Researcher: The target is bacterial translation initiation factor IF-1: MAKEAKIRVEGKVLKVNHDVYEVELPNKAIIMAHVSGQMRMNVIRILPGDTVVVEMSPYDLKRGRITYRK

The starting nanobody, numbered sequentially along its chain, is: EVQLLESGGGLVQPGGSLRLSCAASGFRVRENFMSWVRQAPGKGPEWVSGIFDYGNLRYYADSVKGRFTISRDNSKNTLYLQMNSLRAEDTAVYYCAKQSSGGSRRGAFDYRGQGTLVTVSS

Here is the predicted structure of the unmutated complex.
């Protein structure tokens, strides 16, 4: 029985290091995110300064998954 | 210093309602992702609801969606949880928490208060 609760929020990419993205949330918290498998398959590039949508587990608010680049 | 003080718990019959409050000091509720987390006897913590200040985004666990409403009063720096249609499985100690900003030692939730006990029983 997986916990499926997800928090979706927009954030700003601060730094890109290989496949790990530092994303600043509206409350100024910085999380470490990776891109979704779908975005990786579509070869979508994400650069510092981009606004992204991040999904996070309420049980692990230090990490997220980027699902959309605005 | 960061302080969180939960109140409003009590004994209620199934189908009843309670409103929990969390008075915060040492930080601004509006600037943080704030959550309600509950812990039933013999179980681990369960995230119940959260509110994200920017955009007034509100989130709920599936187990409470449609029955619980999270809110805040920024002028009082206070977080609320309105709990309706209560069930026996909602029995737990309820804590408010702010998003942890620290390293691996702090976990996902920053608990500072004693919690408030909600007992739902016939």

Modeller: All structures and outcomes here are predictions rather than measurements, and real binding may differ.

Researcher: The first trial changes the binder's glycine 55 to threonine and alanine 108 to glycine. What happens?

Modeller: The modelled interaction gets stronger, and both substitutions are kept. In CDR2, Thr55 rests against target Pro26, where glycine had no lasting contact. In CDR3, Ala108 grazed the target loop from Pro58 to Leu61, while Gly108 brushes only its Tyr59. The binder also shifts, gaining contact between its Trp47 and target Ile7 but losing the hydrogen bond from its Gln99 to target Asn27. Neither substitution can be credited alone.

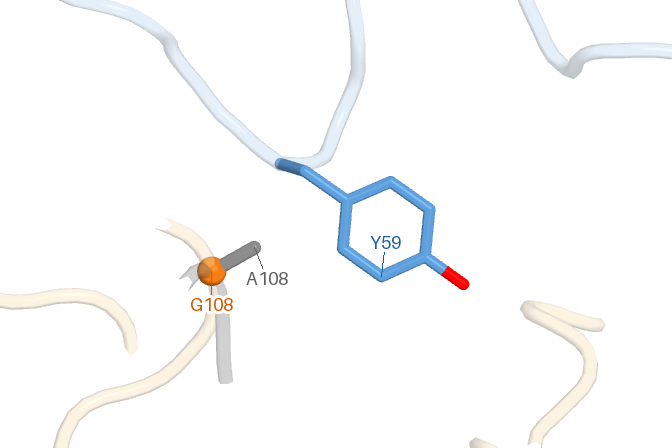
Alanine 108 to glycine near target Tyr59, overlaid on the new pose, with the old side chain gray, the new orange and target residues blue. Here and below, any dashes link polar atoms that lie close in one sampled model; the text follows the consensus of the predictions, so the two can differ.

Researcher: What about phenylalanine 33 to tyrosine with glycine 107 to leucine?

Modeller: That pair is inferior by the score to the best design so far. Phe33 in CDR1 sits against target Ile7, Pro58 and Leu61, while the binder's Gly107 skims target Tyr59. The variant cannot be placed reliably, so a hydroxyl on that greasy patch or crowding by leucine are only possible causes.

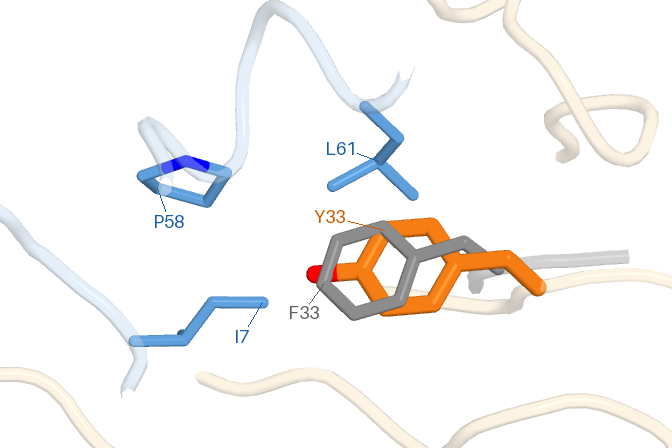
Phenylalanine 33 to tyrosine beside target Ile7, Pro58 and Leu61.

Researcher: And phenylalanine 33 to tryptophan with glutamine 99 to glycine?

Modeller: The modelled interaction gets much weaker, with no dependable pose. The ring facing target Ile7 grows, while CDR3 loses a glutamine that hydrogen-bonds to the backbone of target Pro58 and Tyr59 and leans on Leu61. This trial cannot separate those effects.

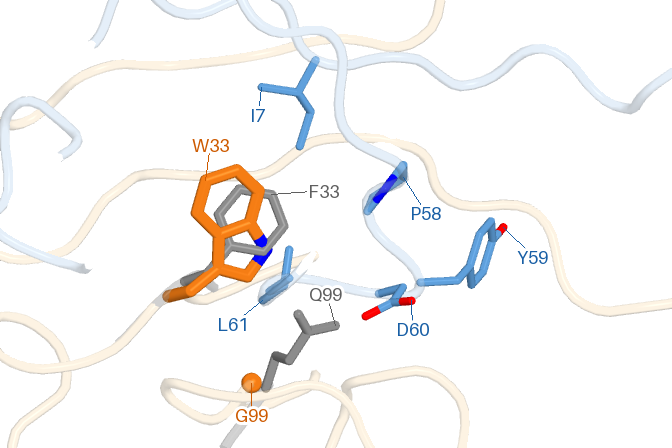
Phenylalanine 33 to tryptophan and glutamine 99 to glycine, with target Ile7 and Pro58 through Leu61.

Researcher: How does leucine 57 to isoleucine fare with phenylalanine 109 to tyrosine?

Modeller: By the score, it is inferior. The binder's Leu57 lies against target Pro26, and its Phe109 against target Tyr59. Altered branching or the added hydroxyl might disturb these contacts, but the variant's placement is uncertain.

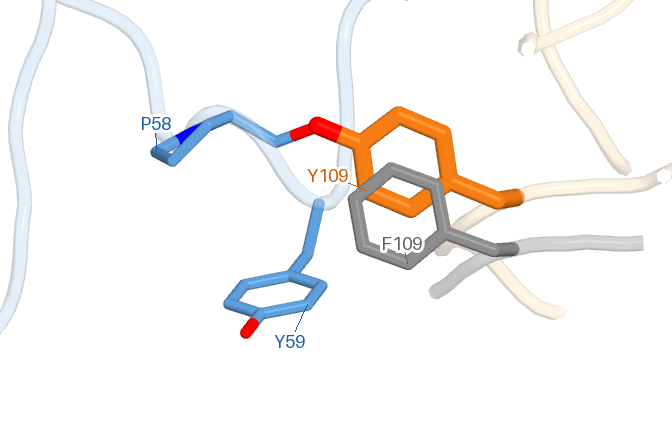
Phenylalanine 109 to tyrosine near target Pro58 and Tyr59.

Researcher: What does serine 104 to glycine do?

Modeller: The score is about level, so serine stays. Neither residue at this CDR3 position keeps in contact with the target.

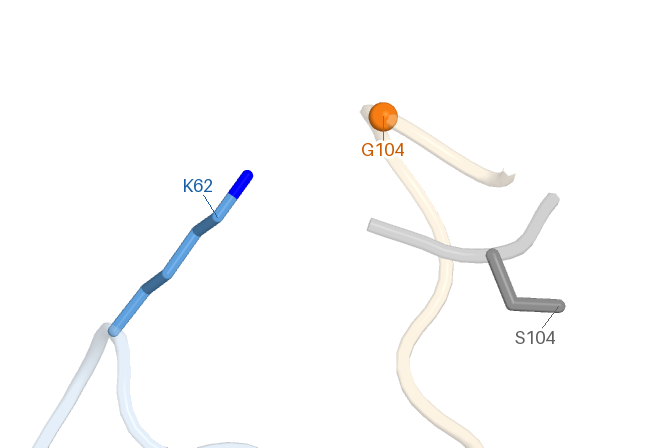
Serine 104 to glycine, overlaid on the new pose, with target Lys62.

Researcher: Suppose phenylalanine 33 to tyrosine comes with glycine 108 to leucine?

Modeller: The modelled interaction weakens, and no clear pose emerges. Leucine adds bulk where glycine just reaches target Tyr59. Both pairings with Tyr33 lose ground, suggesting its hydroxyl suits the target's nonpolar patch poorly, though neither isolates it.

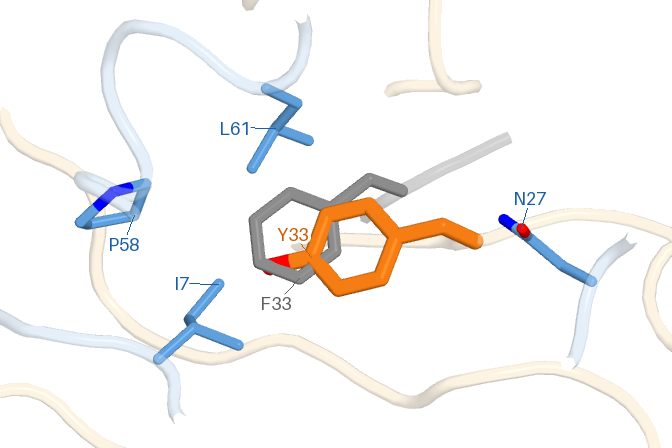
Phenylalanine 33 to tyrosine among target Ile7, Asn27, Pro58 and Leu61.

Researcher: What follows from valine 29 to phenylalanine and glutamine 99 to glycine?

Modeller: The result is inferior by the score. Binder position 29 has no stable contact either way. Gly99 gives up glutamine's hydrogen bonds and only grazes target Leu61, and the binder moves, parting its Phe33 from target Pro58. Losing glutamine seems the likelier cause.

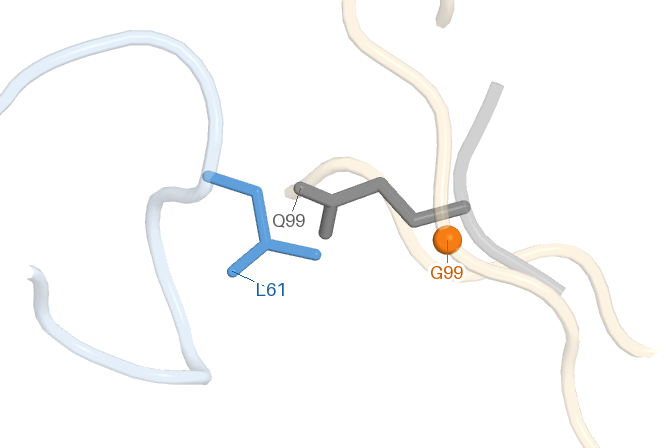
Glutamine 99 to glycine, overlaid on the new pose, with target Leu61.

Researcher: And glutamine 99 to phenylalanine alone?

Modeller: It is far inferior by the score. The pose is unresolved, but a phenyl ring cannot replace the amide's hydrogen bonds to the target backbone and may be too bulky there.

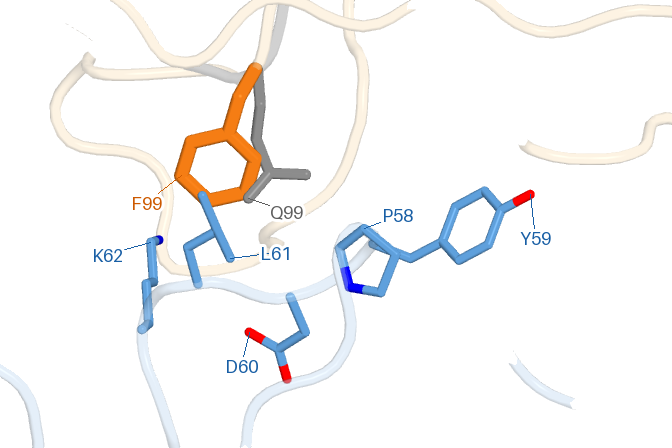
Glutamine 99 to phenylalanine, overlaid on the earlier pose, with target Pro58 through Lys62.

Researcher: What about aspartate 53 to asparagine with tyrosine 54 to serine?

Modeller: The modelled interaction gets weaker. In CDR2, Asp53 touches and hydrogen-bonds to target Asn27, which the binder's Tyr54 only brushes. Without a trustworthy new pose, the contacts cannot say which substitution matters.

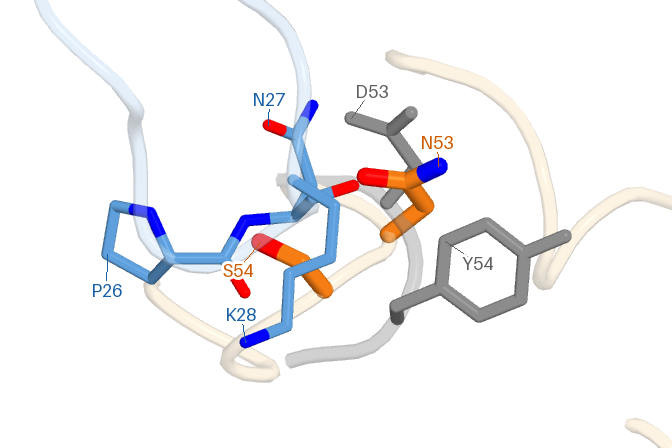
Aspartate 53 to asparagine and tyrosine 54 to serine, overlaid on the earlier pose, with target Pro26, Asn27 and Lys28.

Researcher: How does phenylalanine 52 to proline do?

Modeller: The modelled interaction becomes far weaker. The binder's Phe52 contacts target Ile7, Leu25, Asn27 and Met56, whereas the variant has no convincing placement. Proline has less reach and may distort the CDR2 backbone.

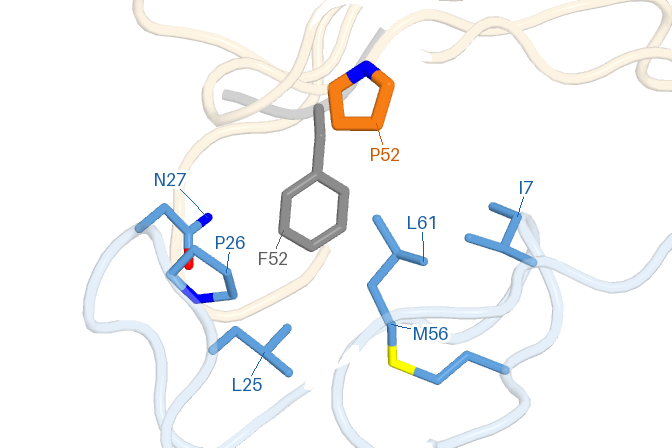
Phenylalanine 52 to proline, with target Ile7, Leu25, Asn27 and Met56.

Researcher: And phenylalanine 33 to tryptophan by itself?

Modeller: This is superior by the score and becomes the best design so far. Trp33 keeps the contacts with target Ile7, Pro58 and Leu61 and adds a hydrogen bond to the Pro58 backbone, although the binder's Tyr59 loses its bond to the backbone of target Arg8. Indole probably fits because it combines a broad nonpolar face with an NH donor. Its earlier pairing therefore likely suffered from Gly99, alone or in combination.

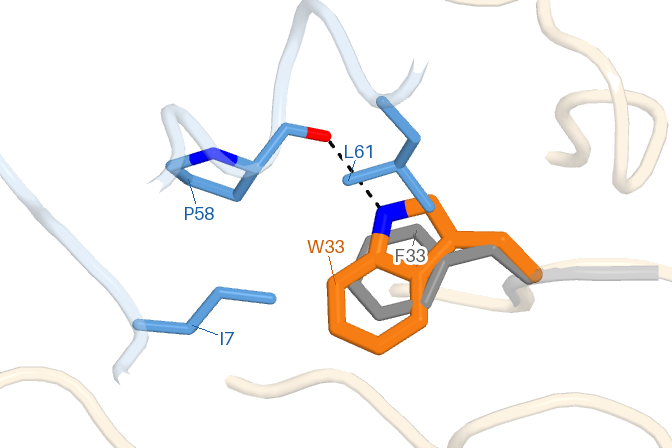
Phenylalanine 33 to tryptophan beside target Ile7, Pro58 and Leu61.

Researcher: From there, what of tryptophan 33 to methionine with threonine 55 to aspartate?

Modeller: The design is far inferior by the score, and its pose is doubtful. Methionine lacks the ring and the donor for target Pro58, while aspartate puts charge where threonine meets target Pro26. Either could hurt.

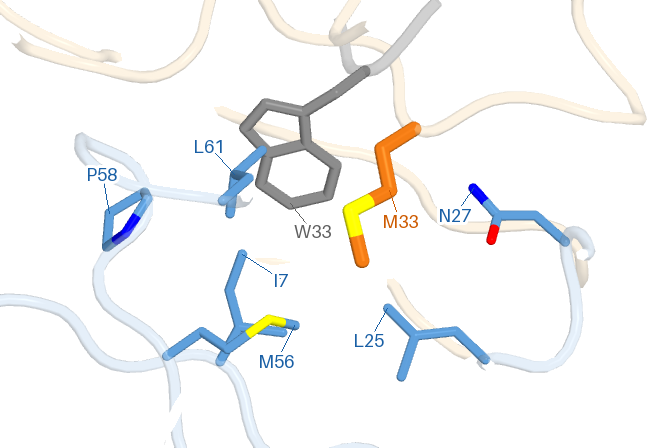
Tryptophan 33 to methionine, with target residues including Ile7, Pro58 and Leu61.

Researcher: What about glutamine 99 to tyrosine with phenylalanine 109 to tyrosine?

Modeller: The modelled interaction weakens. The binder's Tyr99 hydrogen-bonds to the backbone of target Leu61 but drops glutamine's bond to target Tyr59. Its Tyr109 now touches and bonds to target Pro58, while its Trp33 loses both contacts with that residue. The tyrosines may displace a more useful interaction.

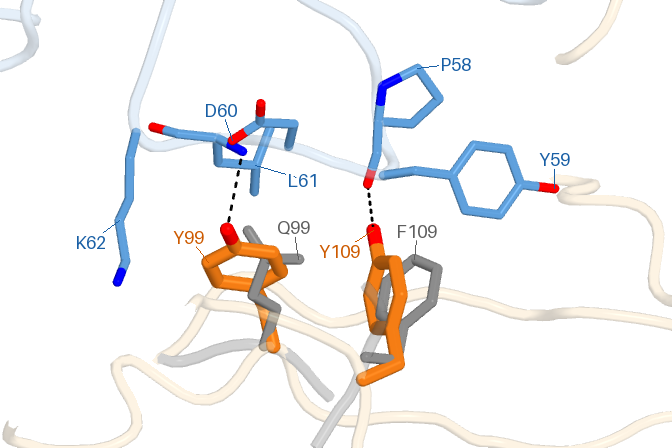
Glutamine 99 to tyrosine and phenylalanine 109 to tyrosine along target Pro58 through Lys62.

Researcher: And the binder's own tyrosine 59 to leucine?

Modeller: That is inferior by the score. Both side chains meet target Ile7, though leucine may cover it less well. Elsewhere, the binder's Gln99 loses its hydrogen bond to the backbone of target Leu61.

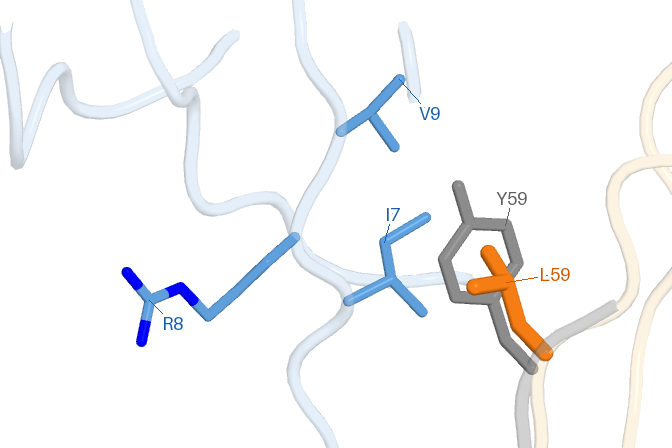
Binder tyrosine 59 to leucine beside target Ile7, Arg8 and Val9.

Researcher: What happens with phenylalanine 52 to leucine and aspartate 53 to serine?

Modeller: The modelled interaction strengthens, and both are carried forward. Leu52 retains target Asn27 but gives up Val9, Leu25 and Leu61, while Ser53 preserves the hydrogen bond to Asn27. The binder's Thr55 now reaches target Asn27, and its Tyr59 reaches target Val9. Smaller side chains may let CDR2 settle better, though their separate contributions are unknown.

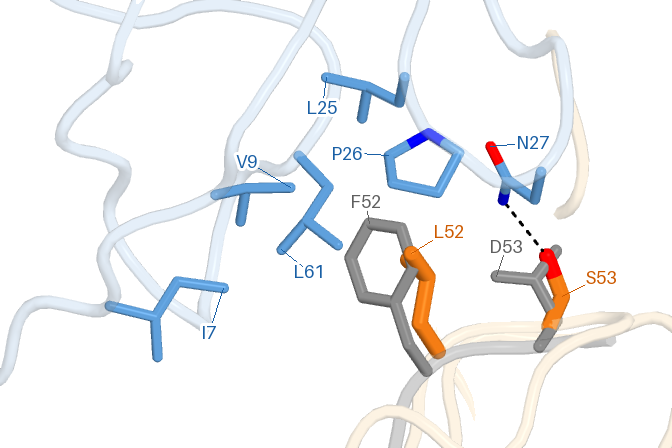
Phenylalanine 52 to leucine and aspartate 53 to serine, with target Val9, Leu25, Asn27 and Leu61.

Researcher: How does serine 104 to glycine fare on this design?

Modeller: The modelled interaction is essentially unchanged, and the substitution is not kept. Again, neither residue steadily engages the target.

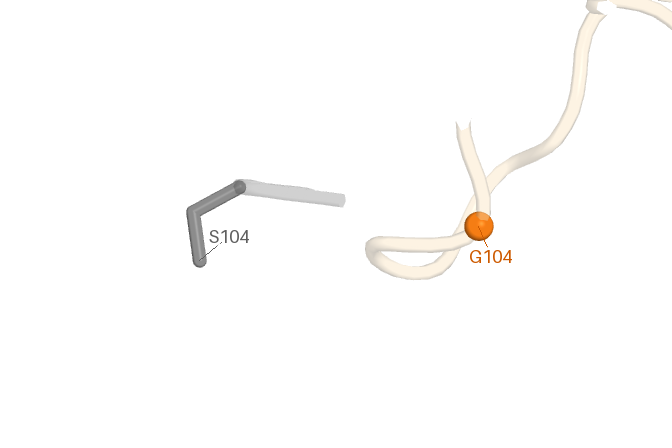
Serine 104 to glycine, overlaid on the new pose, with no target residue close enough to draw.

Researcher: And tryptophan 33 to valine with glycine 103 to aspartate?

Modeller: By the score, that is far inferior. The binder's Gly103 has no lasting contact, so losing tryptophan's packing and its bond to target Pro58 is the likelier cause. With the pose uncertain, aspartate cannot be excluded.

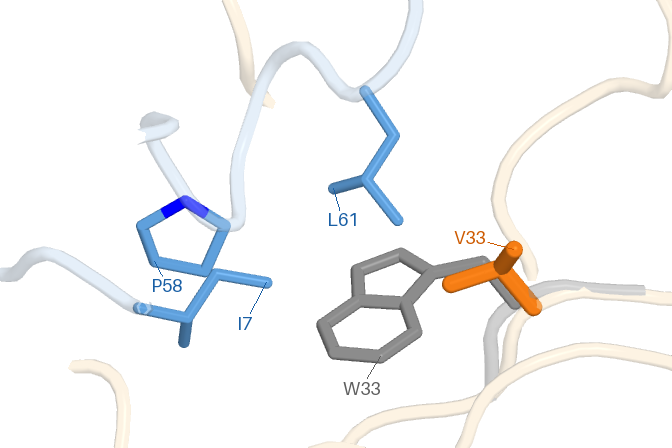
Tryptophan 33 to valine, overlaid on the earlier pose, with target Ile7, Pro58 and Leu61.

Researcher: What about tryptophan 33 to lysine?

Modeller: The modelled interaction gets much weaker, leaving no reliable pose. A flexible, charged chain is probably a poor replacement for a flat ring against target Ile7, Pro58 and Leu61.

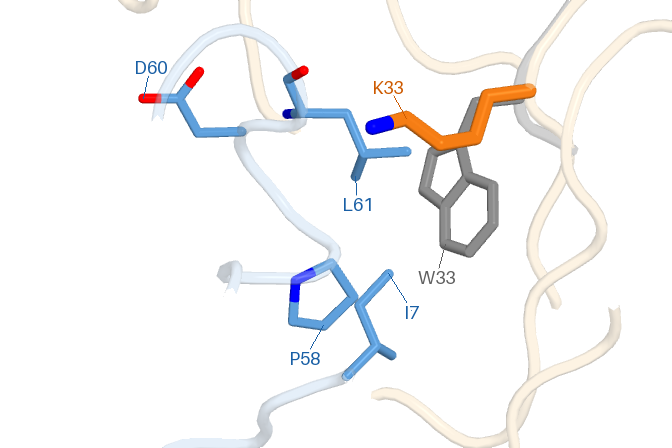
Tryptophan 33 to lysine, overlaid on the earlier pose, with target Ile7, Pro58, Asp60 and Leu61.

Researcher: And glycine 102 to glutamine?

Modeller: The score hardly moves, so glycine stays. It only skims target Lys62, and glutamine finds no steady partner.

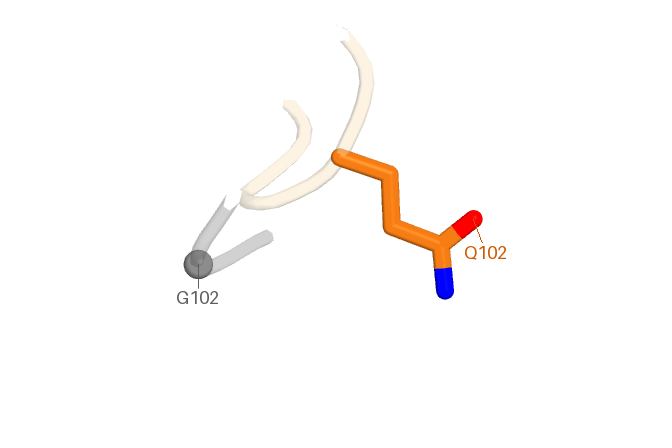
Glycine 102 to glutamine, overlaid on the new pose, with no target residue close enough to draw.

Researcher: Which design is best overall?

Modeller: The one carrying Trp33, Leu52, Ser53, Thr55 and Gly108. It is far superior to the start by the score, with moderate confidence in its predicted interface. Its sequence is: EVQLLESGGGLVQPGGSLRLSCAASGFRVRENWMSWVRQAPGKGPEWVSGILSYTNLRYYADSVKGRFTISRDNSKNTLYLQMNSLRAEDTAVYYCAKQSSGGSRRGGFDYRGQGTLVTVSS

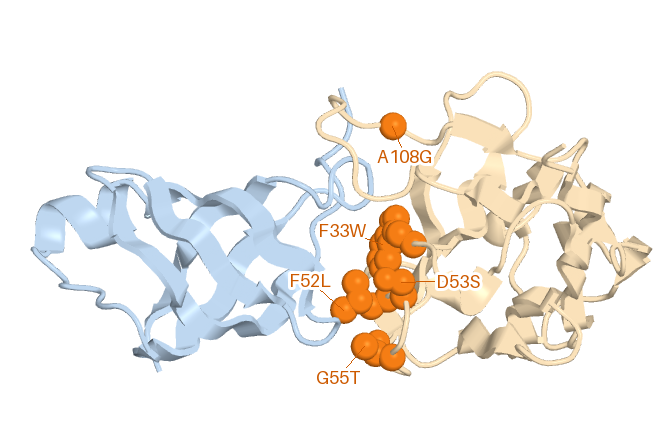
The whole final complex, with the target pale blue, the binder pale orange and side chains that differ from the start as orange spheres.

Researcher: What does this target want from a binder?

Modeller: The predictions favor aromatic cover for target Ile7 and the loop from Pro58 to Leu61. Tryptophan does best among the residues tried at binder position 33, supplying both packing and a hydrogen bond to the target backbone. The binder's framework Trp47 and CDR3 Phe109 meet target Pro58 and Tyr59, while its own Tyr59 covers target Ile7 and Val9.

They also favor partners for that loop: the binder's Gln99 and the backbone of its Gly108 both hydrogen-bond to the backbone of target Tyr59. Around target Pro26 and Asn27, the preferred CDR2 set is modest in size and uncharged: Leu52, Ser53, Thr55 and Leu57.

In the binder, the predictions argue against lysine at 33, proline at 52, leucine at 59 and phenylalanine at 99. Tyrosine, methionine or valine at 33, glycine or tyrosine at 99, and tyrosine at 109 also look unfavorable, but only on evidence from paired substitutions. The changes tried at 102 and 104 make little predicted difference.